Researcher: The target is a sigma24 homolog from Clostridia, a specialized sigma subunit of DNA-directed RNA polymerase.

Target sequence: MWQDLYKAAFYYLLKLGVPQADAEDIAQEALLSTYLNLDGIQEGKLKAYVLTAARNKYTDYLRKTKKDVAVSIINVFPQSTFSEFQQIENKEVIKKAVNRLTLNEQKLFYLKFILEMSNEEISSYLKTNSNTVKTMVWRLRKKLKEYLKEEEKS

Starting binder: GELEKEAEEVLEKEKATAAKIIKLMDKLWKAQQALKKVKAEVGEDNDEDPEVKALKKEIMSLKMQIAPLLDILMDLDDEDEKLIEEIEAQ

Predicted starting complex, target first:
């Protein structure tokens, strides 16, 4: 019974394209969840429960993988990008703060702080004037200072 | 299902775009270090030096290649999040 349920979850995840080592871990977590909730599962519904648990763990996997991609880009750049704020060694904290920004604010963050473009270079790229970029960067710095303090306390 | 397959495809495009960005960022870093070295040799204010001019052009070219890839990555990330939300809503 339990071995068949594991295989059902594992092969479902492999079919989705999940790497084998990750699929093994996710299937094990799905089985553990099923075992811990066994008293609440109707007889004959055990396989459906296991596959639902695997699907939920799968969406967690997708979101984690997306975060890892974003962090990989931040990890390539110098760690002291925000030297005037506070030394931040955990780039996951930086990523969490950046994720709270709007999409346009995130684009500005990468142009200004990761690529280290001047306000003039950014204004040329965005086809706007330098004073507008200066204001946008000032507001971005203020938001980032606040978000970084909040994420560091977590 | 079809949503899960689509989400994996978008995620693979994200990884590929990120890999391109990282490769270009390595070139950018090396060009920036080369510029610092040349300026130490010819003087910090010698912007007329041909090697300084060439390195500044290379650095700007790399930034202009990376910037649109960042736009693409952000659009892919937004698309993938919507697909994940649809999967959860099933």
């Amino acid at each position: 019974m339990w071995q068949d349920l594991y295989k059902a979850a594992f092969y479902y995840l492999l079919k989705l394209g999940v790497p084998q080592a990750d699929a093994e871990d996710i299937a094990q977590e799905a089985l553990l969840s099923t075992y811990l909730n066994l008293d609440g599962i109707q007889e004959g519904k055990l396989k459906a429960y296991v596959l639902t648990a695997a699907r939920n763990k799968y969406t967690d996997y997708l979101r984690k993988t997306k975060k890892d991609v974003a962090v990989s880009i931040i990890n390539v750049f110098p760690q002291s990008t925000f030297s005037e704020f506070q030394q931040i060694e955990n780039k996951e904290v930086i990523k969490k703060a950046v994720n709270r920004l709007t999409l346009n604010e995130q684009k500005l963050f990468y142009l200004k702080f990761i690529l280290e473009m001047s306000n003039e270079e950014i204004s040329s790229y965005l086809k706007t004037n330098s004073n507008t970029v200066k204001t946008m960067v000032w507001r971005l710095r203020k938001k980032l200072k606040e978000y970084l303090k909040e994420e560091e306390k977590s | 299902g079809e949503l899960e397959k689509e989400a994996e495809e978008v995620l693979e495009k994200e990884k590929a775009t990120a890999a391109k960005i990282i490769k270009l960022m390595d070139k950018l870093w090396k060009a920036q270090q080369a510029l610092k070295k040349v300026k130490a040799e010819v003087g910090e204010d010698n912007d007329e030096d041909p090697e300084v001019k060439a390195l500044k052009k290379e650095i700007m070219s790399l930034k202009m290649q990376i910037a649109p890839l960042l736009d693409i990555l952000m659009d892919l990330d937004d698309e993938d999040e919507k697909l994940i939300e649809e999967i959860e809503a099933q």

Modeller: All structures and binding outcomes here come from computation, and none from experiment.

Researcher: The first round changes the binder's E to F at position 8, A to F at 18 and I to D at 87. What happens?

Modeller: Affinity is expected to drop sharply, so the start remains the baseline. In the binder's first helix, position 8 loses its hydrogen bond to target Y58, while F18 meets target V69. In the second helix, position 87 leaves target T59. The whole pose shifts, making blame hard to assign.

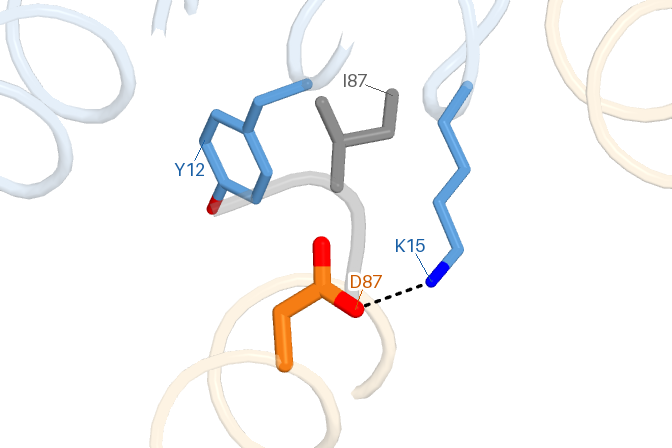
I to D at position 87 near target Y12 and K15, with the old binder overlaid on the new pose; old side chains are gray, new ones orange and target residues blue. In every panel, a dashed line is a polar contact in that particular model; the discussion ignores those that don't recur across predictions.

Researcher: What about D to M at position 75 and E to L at 81?

Modeller: This pair is also expected to reduce affinity greatly. Binder E81, in the second helix, forms salt bridges with target R63 and K66, which uncharged leucine cannot replace. The pose moves, and a new backbone hydrogen bond from binder M75 to target K66 apparently offers little compensation.

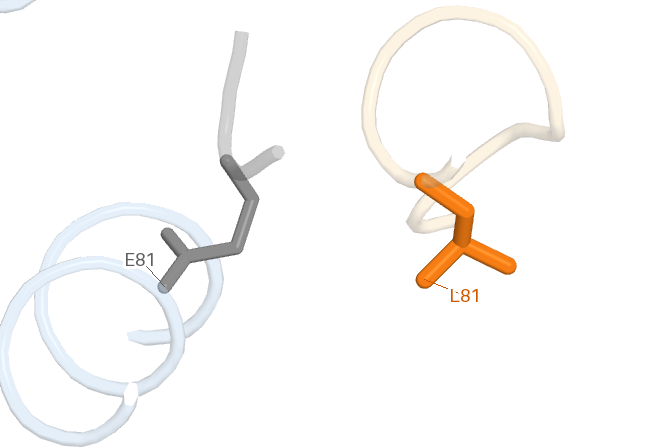
E to L at position 81, with the old binder overlaid on the new pose and no target residue close enough to draw.

Researcher: Next come L to Y at position 11, M to S at 64 and L to F at 73.

Modeller: Together they are expected to reduce affinity. Binder L11 lies against target T65 and K66, but tyrosine keeps only T65. The short serine at 64 loses target Y125. These losses may outweigh what binder F73 gains against target V69 and A70.

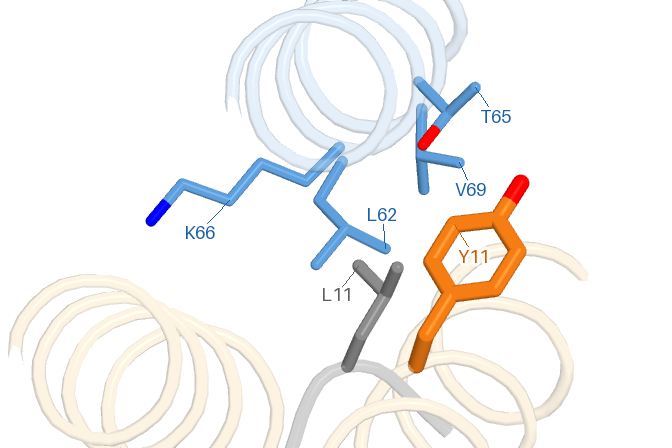
L to Y at position 11, with target L62, T65, K66 and V69.

Researcher: And E to L at position 8, with E to I at both 81 and 85?

Modeller: A large loss of affinity is expected. Binder position 8 trades its bond to target Y58 for contact with G17, and neither isoleucine engages the target steadily. Both rounds that strip the charge from binder E81 fare very poorly, suggesting its salt bridges matter, though neither isolates it.

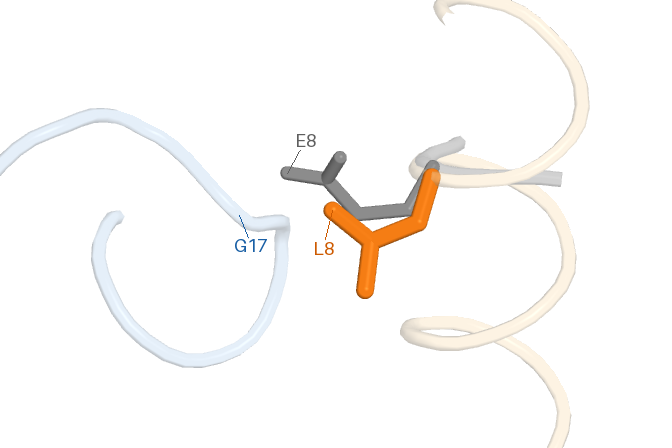
E to L at position 8 near target G17, with the old binder overlaid on the new pose.

Researcher: What does D to L at position 80 do alone?

Modeller: It is expected to enhance affinity, and L80 enters the baseline. The aspartate, in the binder's second helix, rests against target K66 without forming a salt bridge. Leucine keeps that partner and probably suits the lysine's hydrocarbon stem better. It also favors helices more than aspartate does.

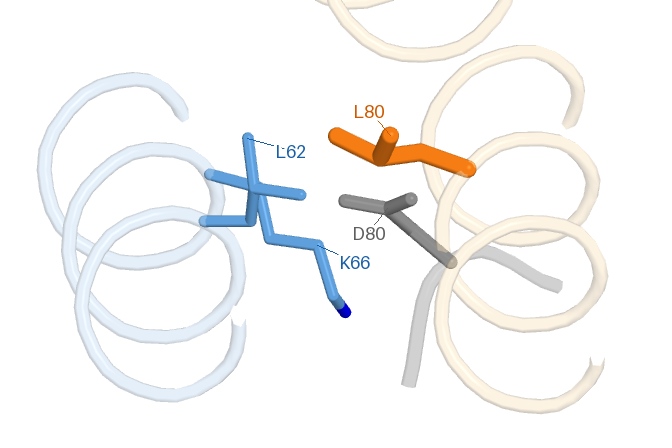
D to L at position 80, with target L62 and K66.

Researcher: Now K to F at position 15 and E to T at 88?

Modeller: The expected effect is reduced affinity. Binder F15 settles against target T65 and V69, which the lysine only grazes. Near the end of the second helix, however, threonine gives up E88's salt bridge to target R63 and most of its contact with T59, plausibly the greater cost.

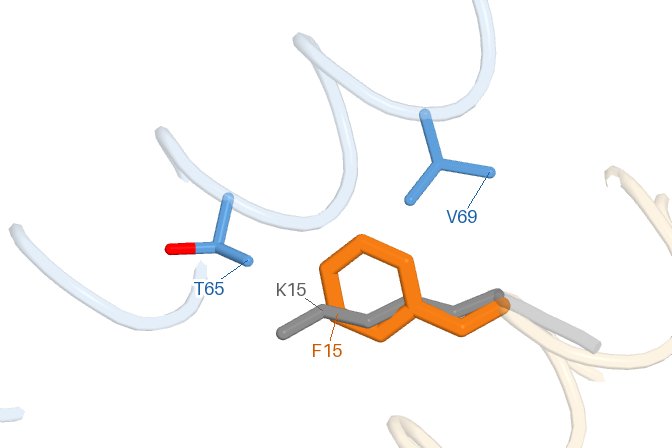
K to F at position 15, with target T65 and V69.

Researcher: How about K to L at position 5 and A to V at 7?

Modeller: Affinity is expected to fall. Early in the first helix, binder V7 reaches target L62, while L5 finds no lasting partner. Binder E8 loses its bond to target Y58 and binder L11 slips off target K66, so the added bulk may disturb its neighbors.

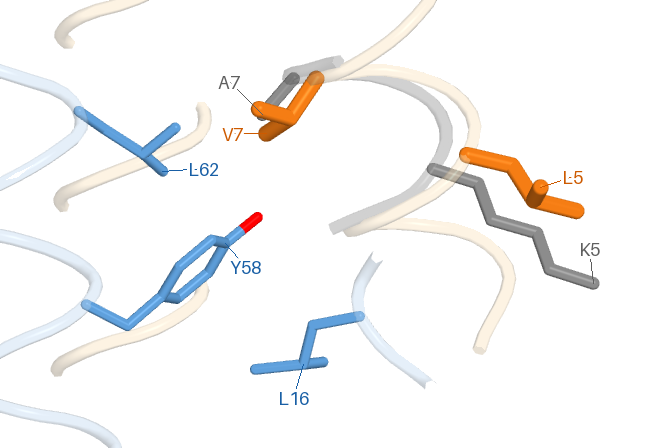
K to L at position 5 and A to V at 7, with target L16, Y58 and L62.

Researcher: Suppose I goes to V at position 21 and I to S at 84.

Modeller: That is expected to reduce affinity. Both side chains shrink away from their partners. Binder V21 only brushes target I73, and serine cannot fill the space where binder I84 sits among target T59, L62, R63 and K66. Lost hydrophobic contact is the likely cause.

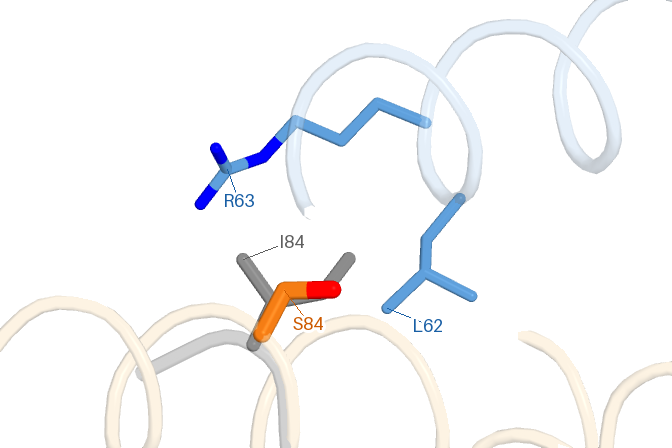
I to S at position 84 near target L62 and R63, with the old binder overlaid on the new pose.

Researcher: What of L to I at position 80, E to D at 85 and Q to V at 90?

Modeller: These are expected to reduce affinity too. Binder I80 still touches target K66, binder D85 gains a salt bridge to target R63, and the terminal residue stays marginal. Binder I84 does lose target K66, but the contacts offer no clear explanation.

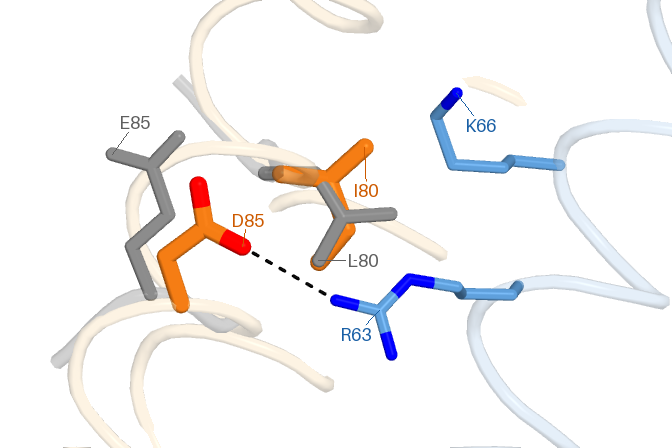
L to I at position 80 and E to D at 85, with target R63 and K66.

Researcher: And just E to Q at position 88?

Modeller: Expected affinity is about the same, so the baseline keeps E88. Glutamine replaces the salt bridge with hydrogen bonds to target T59 and R63. Given the earlier threonine round, reach and hydrogen bonding may count for more than charge here.

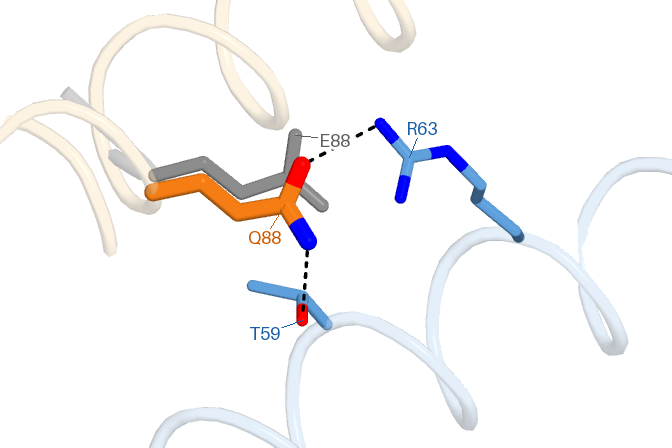
E to Q at position 88, with target T59 and R63.

Researcher: What about V to T at position 42?

Modeller: No real difference in affinity is expected, and V42 stays. This position in the first helix makes no stable contact with the target as either residue, and the two are similar in shape.

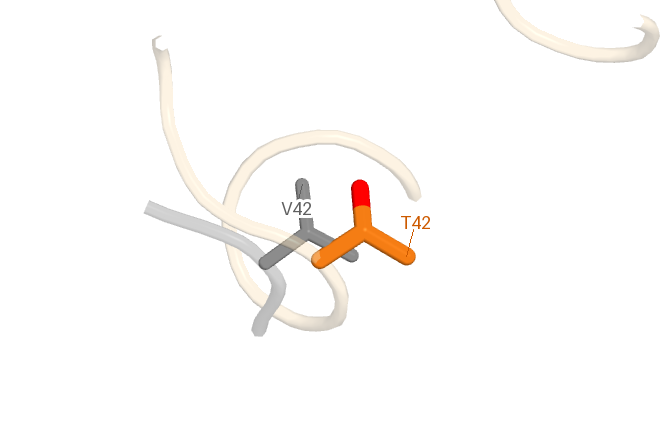
V to T at position 42, with no target residue close enough to draw.

Researcher: Then E to G at position 4 and M to L at 25?

Modeller: The pair is expected to enhance affinity, and both join the baseline. Glycine swaps the glutamate's side-chain contacts for backbone hydrogen bonds to target L16 and Y58. Binder L25 keeps target V76 and I114 but releases I73 and F77. Being less flexible than methionine, leucine may settle there more cheaply, though neither change is isolated.

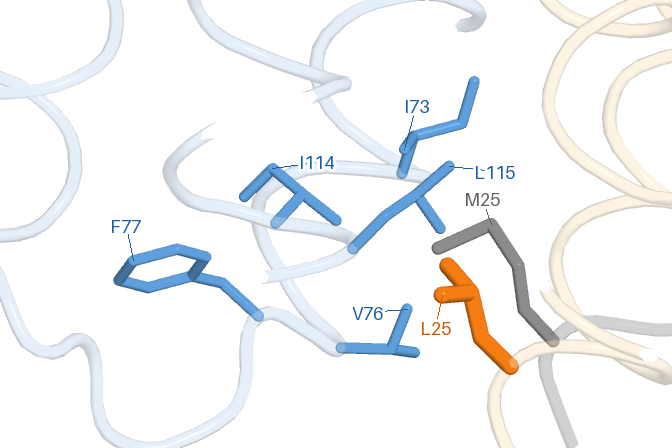
M to L at position 25, with target I73, V76, F77, I114 and L115.

Researcher: How do K to Y at position 5 and I to T at 66 fare?

Modeller: They are expected to leave affinity essentially unchanged, and neither is kept. Binder Y5 bonds to target L16 through the backbone, which needs no aromatic ring. Binder T66 preserves the isoleucine's contact with target L115.

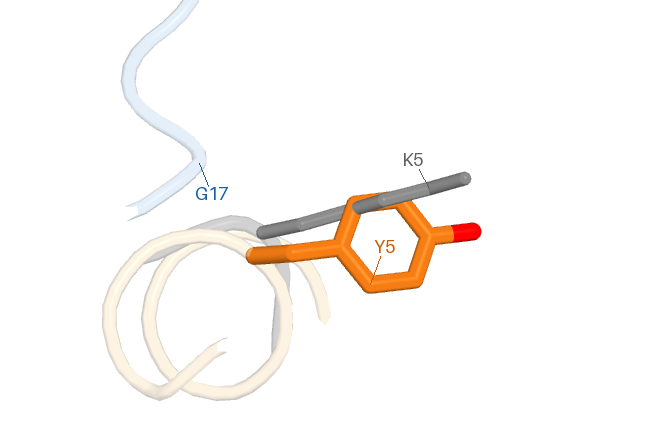
K to Y at position 5, with target G17.

Researcher: Take I to H at position 22, W to Q at 29 and I to F at 84.

Modeller: Reduced affinity is expected. Binder H22 and Q29 add hydrogen bonds to target S72 and V76 respectively, but the tryptophan's contact with target F77 and P78 disappears. Binder F84 loses target T59, and binder E81 loses its bridge to target K66. The new polar bonds seem not to repay those losses.

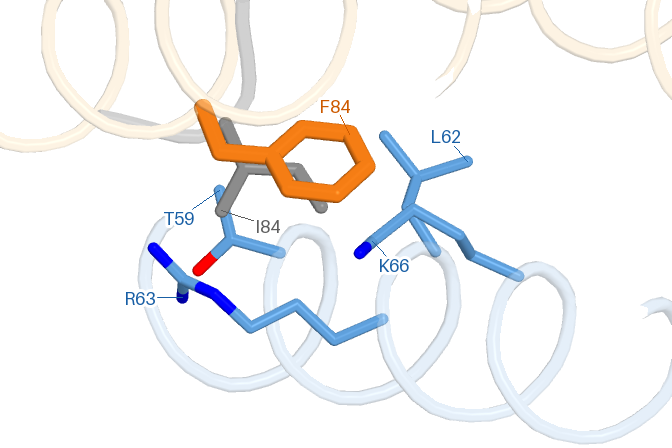
I to F at position 84, with target T59, L62, R63 and K66.

Researcher: What about G to E at position 4, D to P at 26 and L to I at 70?

Modeller: This combination is expected to enhance affinity and becomes the baseline. Binder E4 returns to target L16 and Y58, so glycine is evidently dispensable. In the second helix, I70 keeps target Y110 and L115 and adds K107. Binder P26 has no target partner, but proline may bend the first helix, where L28 and Q32 now reach target L115. The credit cannot be divided.

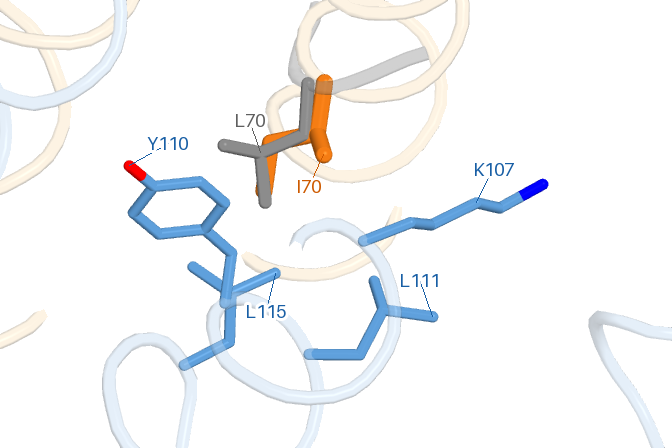
L to I at position 70, with target K107, Y110, L111 and L115.

Researcher: Next, K to E at position 63 and I to F at 70?

Modeller: They are expected to reduce affinity. Binder K63 forms a salt bridge with target E121 and a hydrogen bond to the backbone of target E116. Glutamate loses both and puts like charges together, a likely penalty. Binder F70 gains target I73 and I114 but leaves K107.

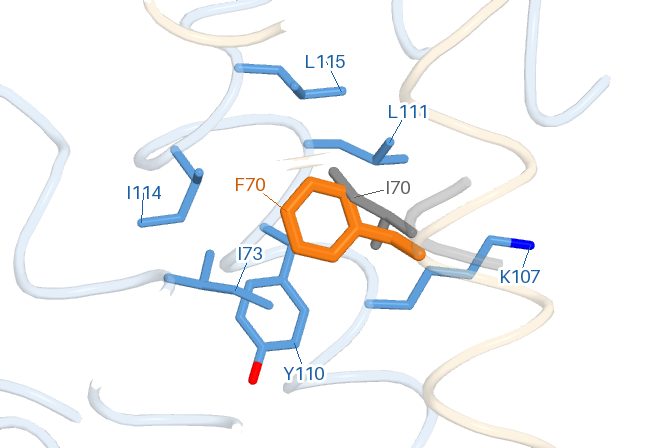
I to F at position 70, with target I73, K107, Y110, L111, I114 and L115.

Researcher: And E to S at position 8, L to I at 11 and I to H at 70?

Modeller: Here too affinity is expected to decline. Binder S8 still bonds to target Y58, and binder I11 adds target L62. The clearer damage is at 70, where the more polar histidine retains only target Y110, while binder L25 and L28 lose target I114 and L115. That hydrophobic cluster seems to loosen.

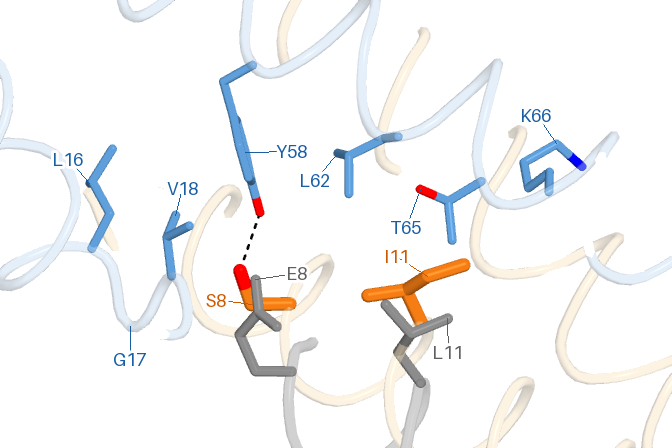
E to S at position 8 and L to I at 11, with target residues including Y58, L62, T65 and K66.

Researcher: What about L to D at position 11, D to W at 71 and D to I at 78?

Modeller: These are expected to reduce affinity substantially. Binder D11 abandons target T65 and K66 for L62. Binder W71 touches target K107, L111, Y125 and L126, but forfeits the aspartate's salt bridge to K107 and hydrogen bond to Y125. Binder I78 simply keeps target L103. Broader contact may be a poor substitute for matched polar partners.

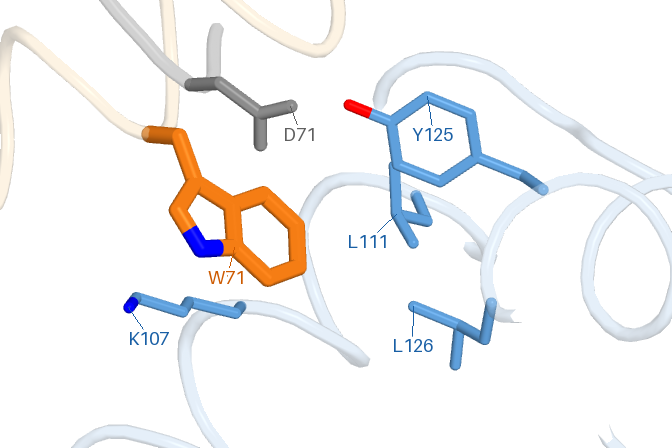
D to W at position 71, with target K107, L111, Y125 and L126.

Researcher: Which design comes out best overall?

Modeller: The one carrying M to L at position 25, D to P at 26, L to I at 70 and D to L at 80. Its interface is confidently modelled, and it is expected to enhance affinity greatly over the start.

Final binder: GELEKEAEEVLEKEKATAAKIIKLLPKLWKAQQALKKVKAEVGEDNDEDPEVKALKKEIMSLKMQIAPLIDILMDLDDELEKLIEEIEAQ

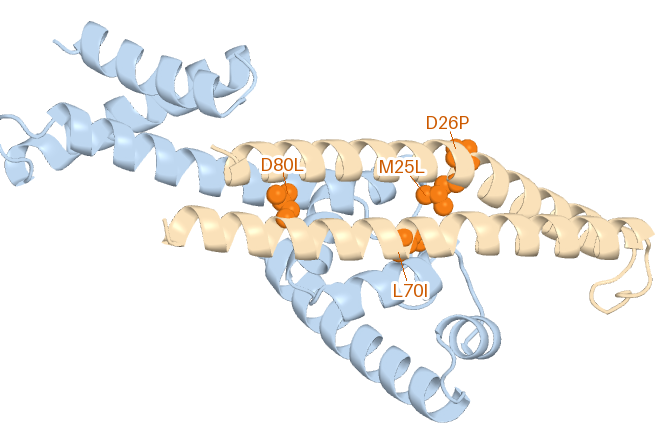
The final complex, with the target pale blue, the binder pale orange and side chains that differ from the start as orange spheres.

Researcher: So what does this target want from a binder?

Modeller: The predictions favor aliphatic side chains at binder positions 11, 80 and 84, against the target helix running through T59 to K66, with acidic E81 pairing with target R63 and K66. Binder position 88 takes glutamate or glutamine, and E8 supplies a hydrogen bond to target Y58.

Further along, they favor binder I21, L25, W29 and I70 over the largely hydrophobic surface of target I73, V76, F77, Y110, I114 and L115. Matched charges border it: binder K63 with target E121, and binder D71 with target K107.

Most of this evidence comes from combined changes, but it argues against replacing salt bridges with hydrophobic bulk, placing an acid beside target E121, and making the hydrophobic anchors much smaller, more polar or newly aromatic.